# Antibody swaps against a BrnT family toxin

Target, a bacterial BrnT family toxin: MKFEWDEEKNKTNQIKYGISFDVAREIFDDPFTLSFLDERFNYLEERWISIGQSKNDKIIVVAHLFYNEKGEEIIRIISARKATQKERKAYEKI

Starting antibody Fv, numbered sequentially along each chain: VH: QVQLVQSGAEVKKPGASVKVSCKASGYTYTSHIDHWVRQAPGQGLEWMGYISSDGGRTSYHQNFKDRVTMTRDTSISTAYMELSRLRSDDTAVYYCARNSDSPPIKNLIYIWGQGTTVTVSS VL: DIVMSQSPSSLSASVGDRVTITCKSSQSLLLDFVGVFMLAWYQQKPGKSPKLLIYWASKRASGVPDRFSGSGSGTDFTLTISSLQPEDFATYYCQQYYSGRTFGQGTKLEIK

Here is the predicted structure of the unmutated complex.
Amino acid sequence: MKFEWDEEKNKTNQIKYGISFDVAREIFDDPFTLSFLDERFNYLEERWISIGQSKNDKIIVVAHLFYNEKGEEIIRIISARKATQKERKAYEKI
Amino acid sequence: QVQLVQSGAEVKKPGASVKVSCKASGYTYTSHIDHWVRQAPGQGLEWMGYISSDGGRTSYHQNFKDRVTMTRDTSISTAYMELSRLRSDDTAVYYCARNSDSPPIKNLIYIWGQGTTVTVSS
Amino acid sequence: DIVMSQSPSSLSASVGDRVTITCKSSQSLLLDFVGVFMLAWYQQKPGKSPKLLIYWASKRASGVPDRFSGSGSGTDFTLTISSLQPEDFATYYCQQYYSGRTFGQGTKLEIK
């Protein structure tokens, strides 16, 4: 599985939310990560929401694309933020 | 693609322990959850708990919490379930099972081993 | 723990029938910030390991025939087989995966 992102969005996300996409990427090494297709239909492309734990024990919500290109699975990170208390409680129940 | 192969059938006396192994083949052991599910003869499926790939984090169903131990040996891609203080009503087929790597079903029990019959009789 | 109750415990039906199996959870299975229900259905044929049929209450797993459908919300869920086939003789389990895992007690479907 490969990871990619727009570096300008990475910088903006770090300023706005205090989370770099390198840290956001860490949640995909968490075996308890919840991943869901975002079906709210606000998007032209298929979007995913993933919730997982970083190496420093923060619960992070990552908006991303997930697709296959030439036999390789790719996660394109769009944004990352801390989970709300409600989201963290949902993750901790799994 | 991935296959879970379990150890062979066991016959035990009441009060003994049993340890069932579950060996994975066909891919690298990166991030996954191994579940254990049992089924007594003519009965339904009963989830016993899981063990994670990272650090061996466990979660046990309340009915088994004081008698079950789940462990793993990453060097041989094998998970273990040990059930102690066996009773005759522990006679069942014991399955190991694993989540999928596919995001829509990553949180689901998807890949099943063939099952291990454990018979507890005096 | 979340308790799962299935109804009926067993069912006899003829090929071509529409059959419905229900499942009730002791609490809501809604993951509300994404709008999905953490409910799955499994099929188990005699002597075989279970097979995933339905996830998120209503989505068919890969390779599952169109005659299988899932519905429901909150605490009340339904598996429907629209035109029963001989190979559908099996036991069906609902399973919550909202908090830990719990199977329903199963519904044995027998073909007349």

All structures and binding effects here are computed predictions, not experimental measurements.

## 1. Light-chain W56Y

Problem: What follows from light-chain W56Y in CDR-L2?

Solution: Predicted affinity is about unchanged, so the starting design remains the current lead. Both aromatic rings rest against target F36. Tyrosine adds a hydrogen bond to the target S35 backbone, without evident benefit.

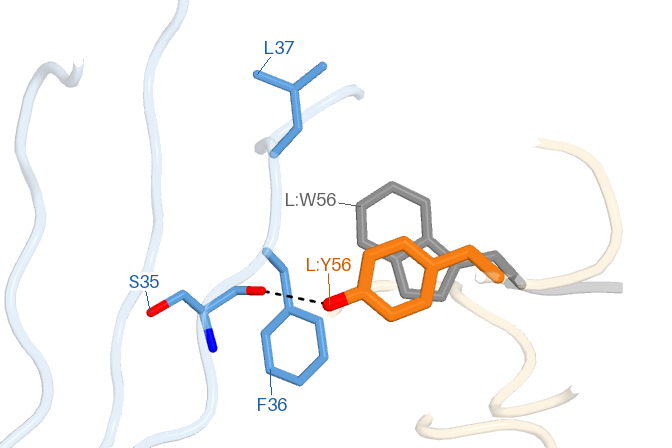
Light-chain W56Y beside target S35, F36 and L37, with the old side chain gray, the new one orange and the target blue. Throughout, dashed lines are the polar contacts of just the one model drawn; only those that persist from model to model count as bonds in the text.

## 2. Light-chain R101K

Problem: Does light-chain R101K in CDR-L3 matter?

Solution: The predicted effect is neutral, and the swap is dropped. Arginine only grazes target I94 and lysine finds no lasting contact, so little seems to be at stake.

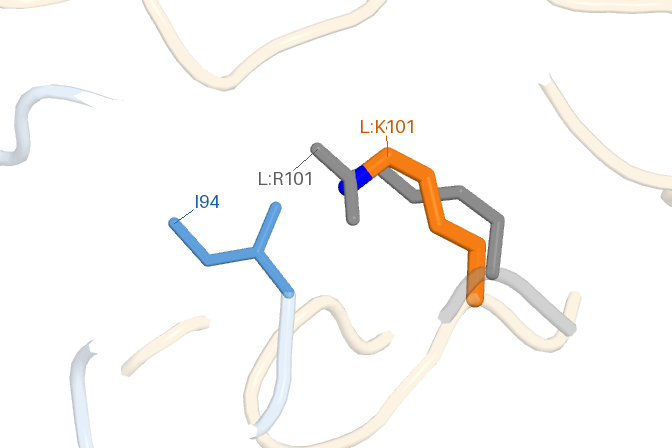
Light-chain R101K near target I94.

## 3. Light-chain M38L

Problem: How does light-chain M38L in CDR-L1 fare?

Solution: The mutant scores about level with the current lead, which stays. Methionine and leucine both lie against target F36, suggesting that either hydrophobic side chain serves.

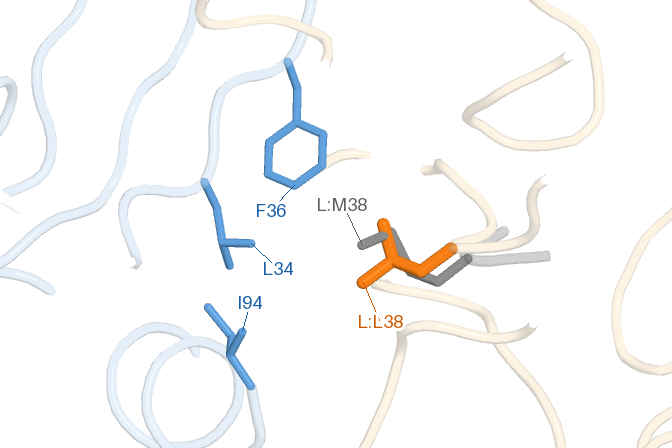
Light-chain M38L with target L34, F36 and I94.

## 4. Light-chain M38L and S99D

Problem: What if light-chain M38L comes with light-chain S99D in CDR-L3?

Solution: The modelled interface holds steady, and neither swap is kept. Leucine again preserves the contact with target F36. Aspartate settles against target K93, which serine only brushed, but the opposite charges bring no apparent gain.

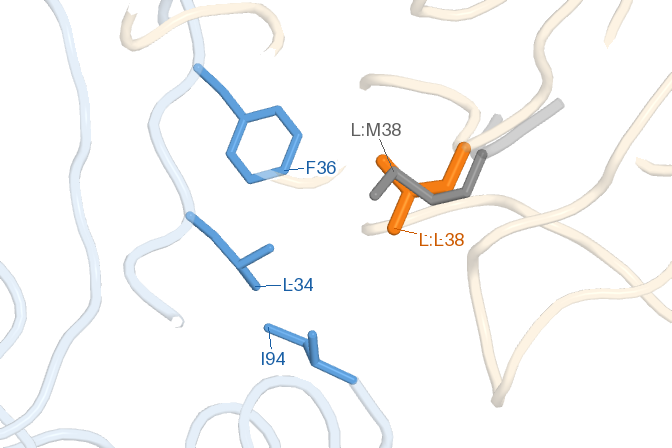
The light-chain M38L swap of this pair, near target L34, F36 and I94.

## 5. Heavy-chain I33Y

Problem: What does heavy-chain I33Y do in CDR-H1?

Solution: Predicted affinity stays similar, and isoleucine remains. Both side chains cover the nonpolar rings of target P31 and F32, so there appears to be room for tyrosine. Heavy-chain Y50 also gains contact with target I94.

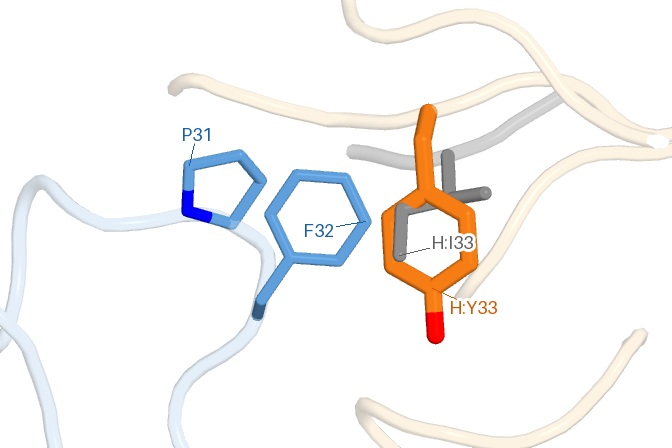
Heavy-chain I33Y beside target P31 and F32.

## 6. Heavy-chain K106R and light-chain V34Y

Problem: How do heavy-chain K106R in CDR-H3 and light-chain V34Y in CDR-L1 perform together?

Solution: The modelled interface improves, and this mutant becomes the current lead. Lysine only skimmed target F28, D30 and T33, whereas arginine hydrogen-bonds to the F28 and D30 backbones and leans on F28 and P31. Valine touched only target F36, while the longer tyrosine also reaches R40, I49 and E87, hydrogen-bonding to E87.

Elsewhere, light-chain W56 gains a hydrogen bond to the target S35 backbone, and light-chain F33 leaves target A90. Either swap could account for the gain.

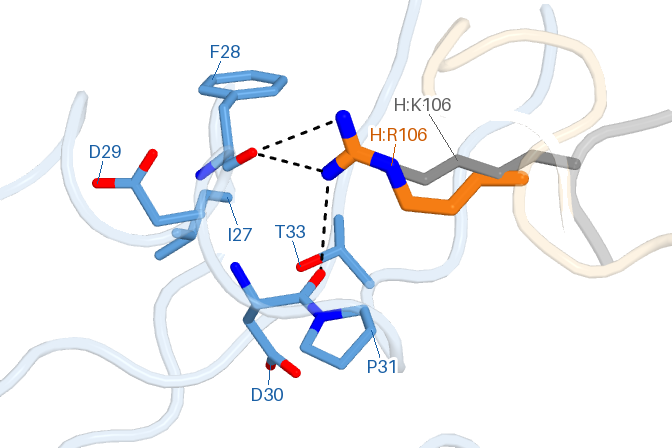
Heavy-chain K106R with target F28, D30, P31 and T33.

## 7. Heavy-chain R106L

Problem: What happens with heavy-chain R106L in CDR-H3?

Solution: Predicted affinity is much lower, so arginine stays. Leucine touches target F28, but its side chain cannot hydrogen-bond to the F28 and D30 backbones, a likely cause of the drop. Target E73 also loses its hydrogen bond with heavy-chain S102 and sits near the like charge of heavy-chain D101.

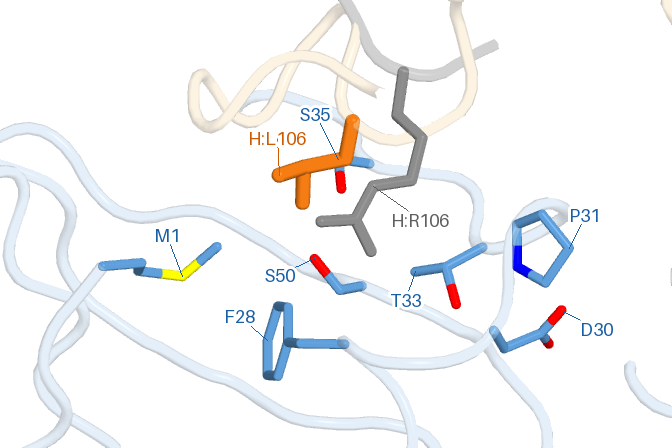
Heavy-chain R106L near target F28, D30 and P31.

## 8. Heavy-chain I33Q

Problem: How does CDR-H1 respond to heavy-chain I33Q?

Solution: The modelled interface deteriorates sharply, and the swap is rejected. Glutamine still touches target F32 but trades nonpolar contact with P31 for a backbone hydrogen bond. Several CDR-H3 contacts also vanish. Since tyrosine was tolerated, this patch probably prefers a largely hydrophobic partner to a polar amide.

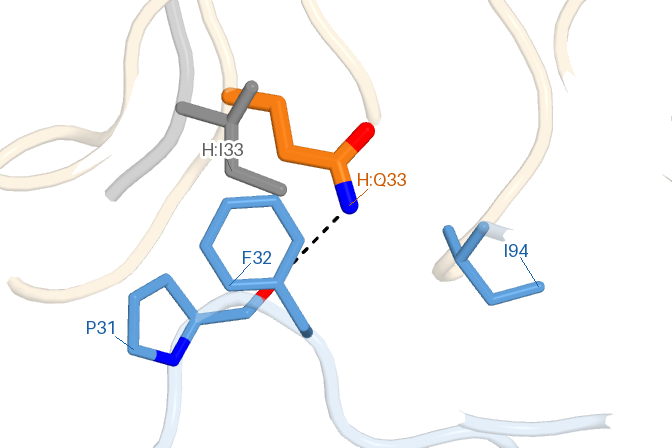
Heavy-chain I33Q with target P31, F32 and I94.

## 9. Heavy-chain P103L

Problem: What is the effect of heavy-chain P103L in CDR-H3?

Solution: The mutant is a better predicted binder and takes over as the current lead. Proline met target M1 and F66, whereas leucine lies among F28, S35 and F66, plausibly filling this partly aromatic surface better. New hydrogen bonds also link heavy-chain N107 to the target F32 backbone and light-chain G100 to the target K93 backbone, although light-chain W56 loses its bond to target S35.

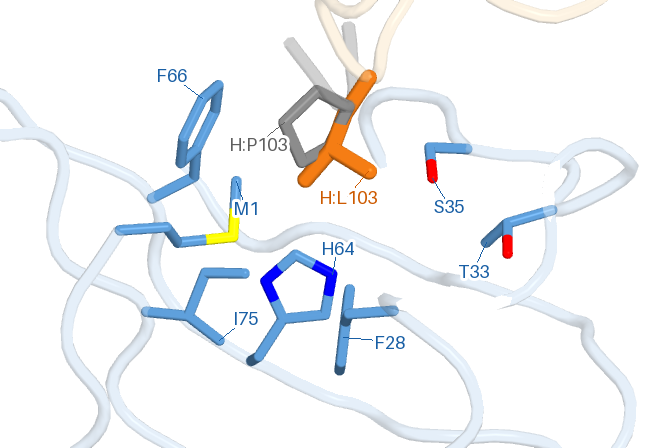
Heavy-chain P103L among target M1, F28, S35 and F66.

## 10. Heavy-chain R57D

Problem: What comes of reversing a CDR-H2 charge with heavy-chain R57D?

Solution: The predicted effect is negative, and arginine is retained. Both residues touch target F32, but heavy-chain N107 loses target I94 and light-chain M38 loses target L34. A short acidic side chain may be ill suited near target E92, though the direct contacts do not establish this.

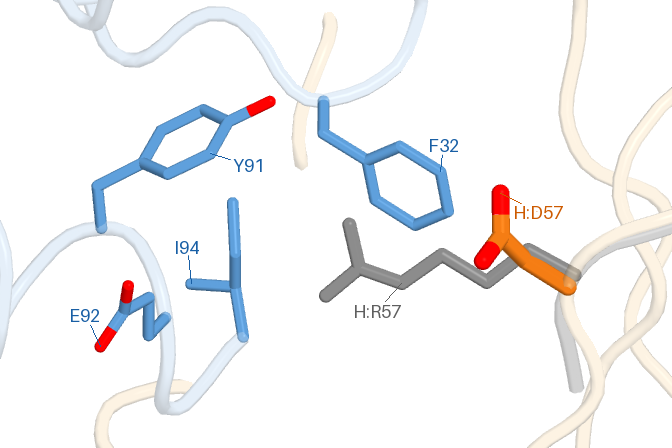
Heavy-chain R57D near target F32, Y91, E92 and I94.

## 11. Heavy-chain I33W and light-chain Y34V

Problem: What results from pairing heavy-chain I33W in CDR-H1 with light-chain Y34V in CDR-L1?

Solution: The mutant scores far below the current lead and is discarded. Tryptophan still covers target P31 and F32. Valine keeps target F36 and I49 but gives up R40 and the tyrosine's hydrogen bonds to R81 and E87. Heavy-chain R106 and N107 also lose bonds to the target D30 and F32 backbones, respectively. Removing tyrosine is a plausible cause, but tryptophan's bulk may contribute.

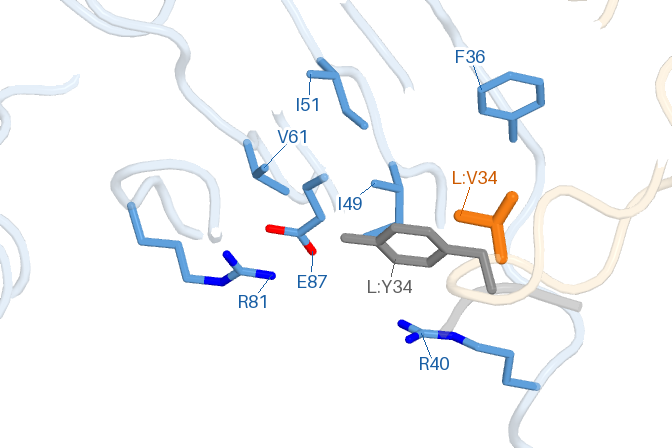
Light-chain Y34V with target F36, R40, I49, R81 and E87.

## 12. Heavy-chain R106K

Problem: What does returning to lysine in CDR-H3, through heavy-chain R106K, do?

Solution: Predicted affinity hardly moves, and arginine stays. Lysine keeps the hydrogen bond to the target F28 backbone while losing that to D30. Given the leucine result, a positively charged hydrogen-bond donor seems to be what counts. This also points indirectly to light-chain V34Y as the main contributor in mutant 6.

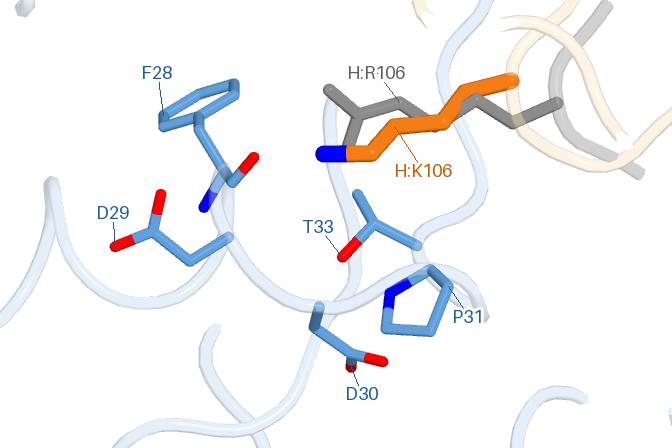
Heavy-chain R106K beside target F28, D30 and P31.

## 13. Heavy-chain N107D

Problem: How does heavy-chain N107D in CDR-H3 compare?

Solution: This mutant is a poorer predicted binder, so asparagine remains. Asparagine hydrogen-bonds to the target F32 and T33 backbones and touches I94, while aspartate merely rests against L34. Their shapes are similar, so the cost probably comes from replacing an amide that can donate hydrogen bonds with a charged group that cannot.

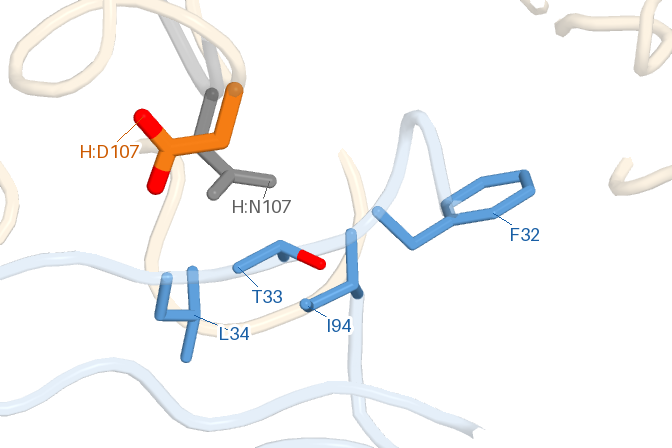
Heavy-chain N107D with target F32, T33, L34 and I94.

## 14. Heavy-chain S52D

Problem: What changes with heavy-chain S52D in CDR-H2?

Solution: The mutant roughly ties with the current lead and is set aside. Aspartate, like serine, sits against target F32. The charge appears tolerable here, although heavy-chain N107 loses its hydrogen bond to the target F32 backbone.

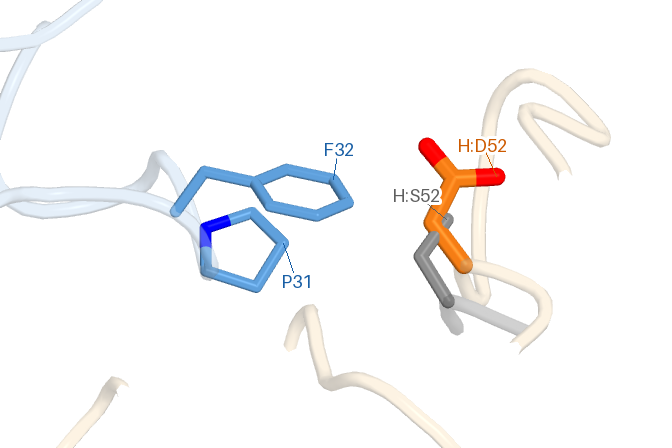
Heavy-chain S52D near target P31 and F32.

## 15. Heavy-chain P104Y

Problem: Where does heavy-chain P104Y in CDR-H3 leave the design?

Solution: The predicted effect is negligible, and proline stays. Tyrosine keeps the contact with target W48 and adds F66. However, heavy-chain R106 and N107 lose hydrogen bonds to the target D30 and F32 backbones, which may cancel any benefit from the larger ring.

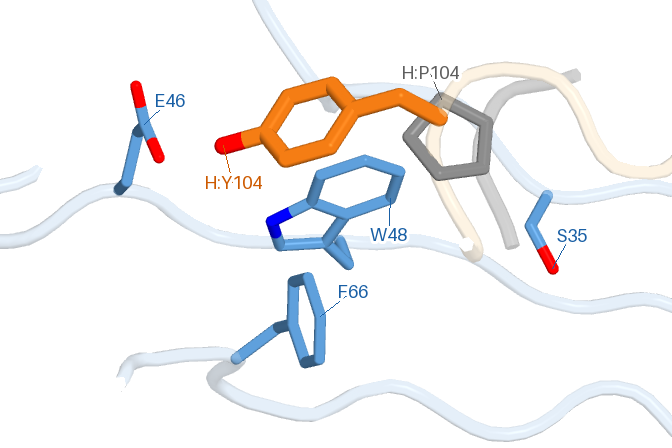
Heavy-chain P104Y beside target W48 and F66.

## 16. Light-chain F33Y

Problem: What does adding a hydroxyl in CDR-L1, through light-chain F33Y, do?

Solution: Predicted affinity is higher, making this mutant the current lead. Phenylalanine lay against target K86, whereas tyrosine only brushes R40 and E87, so its own contacts do not explain the gain. The benefit may be indirect: heavy-chain R106 regains target P31, heavy-chain N107 trades side-chain contact with target I94 for F32, and light-chain W56 again hydrogen-bonds to the target S35 backbone.

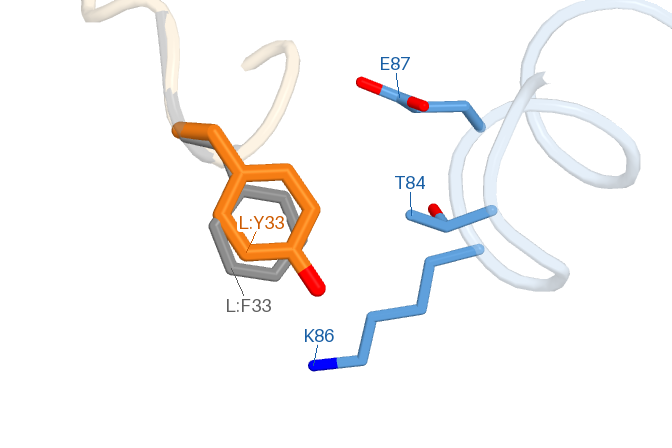
Light-chain F33Y near target T84, K86 and E87.

## The resulting design and what the target favors

Mutant 16 is the best overall, carrying heavy-chain P103L and K106R with light-chain F33Y and V34Y. It is a far better predicted binder than the start, and its interface is modelled with confidence.

Final sequence: VH: QVQLVQSGAEVKKPGASVKVSCKASGYTYTSHIDHWVRQAPGQGLEWMGYISSDGGRTSYHQNFKDRVTMTRDTSISTAYMELSRLRSDDTAVYYCARNSDSLPIRNLIYIWGQGTTVTVSS VL: DIVMSQSPSSLSASVGDRVTITCKSSQSLLLDYYGVFMLAWYQQKPGKSPKLLIYWASKRASGVPDRFSGSGSGTDFTLTISSLQPEDFATYYCQQYYSGRTFGQGTKLEIK

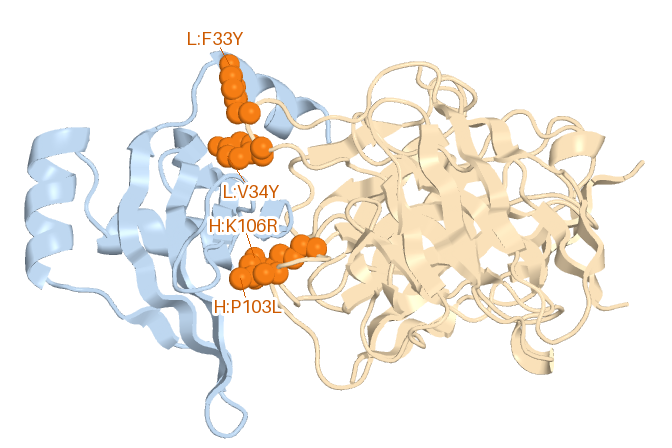
The final complex, with the target pale blue, the binder pale orange and side chains that differ from the start as orange spheres.

The predictions favor a binder that covers the target's nonpolar side chains while hydrogen-bonding to its exposed backbone from F28 to T33. On the heavy chain, that means isoleucine or tyrosine at 33 over target P31 and F32, and leucine at 103 against target F28 and F66. The backbone bonds call for arginine or lysine at heavy-chain 106 and asparagine at 107. Heavy-chain R57 adds bonds to the backbone of target Y91, E92 and I94 in the final model.

On the light chain, the predictions favor tyrosine at 33 and probably at 34, where the ring reaches target F36 and I49 and the hydroxyl bonds to R81 and E87. Light-chain 38 and 56 tolerate the conservative swaps tried.

The models argue against glutamine at heavy-chain 33, leucine at heavy-chain 106, aspartate at heavy-chain 57 or 107, and the combination of heavy-chain W33 with light-chain V34.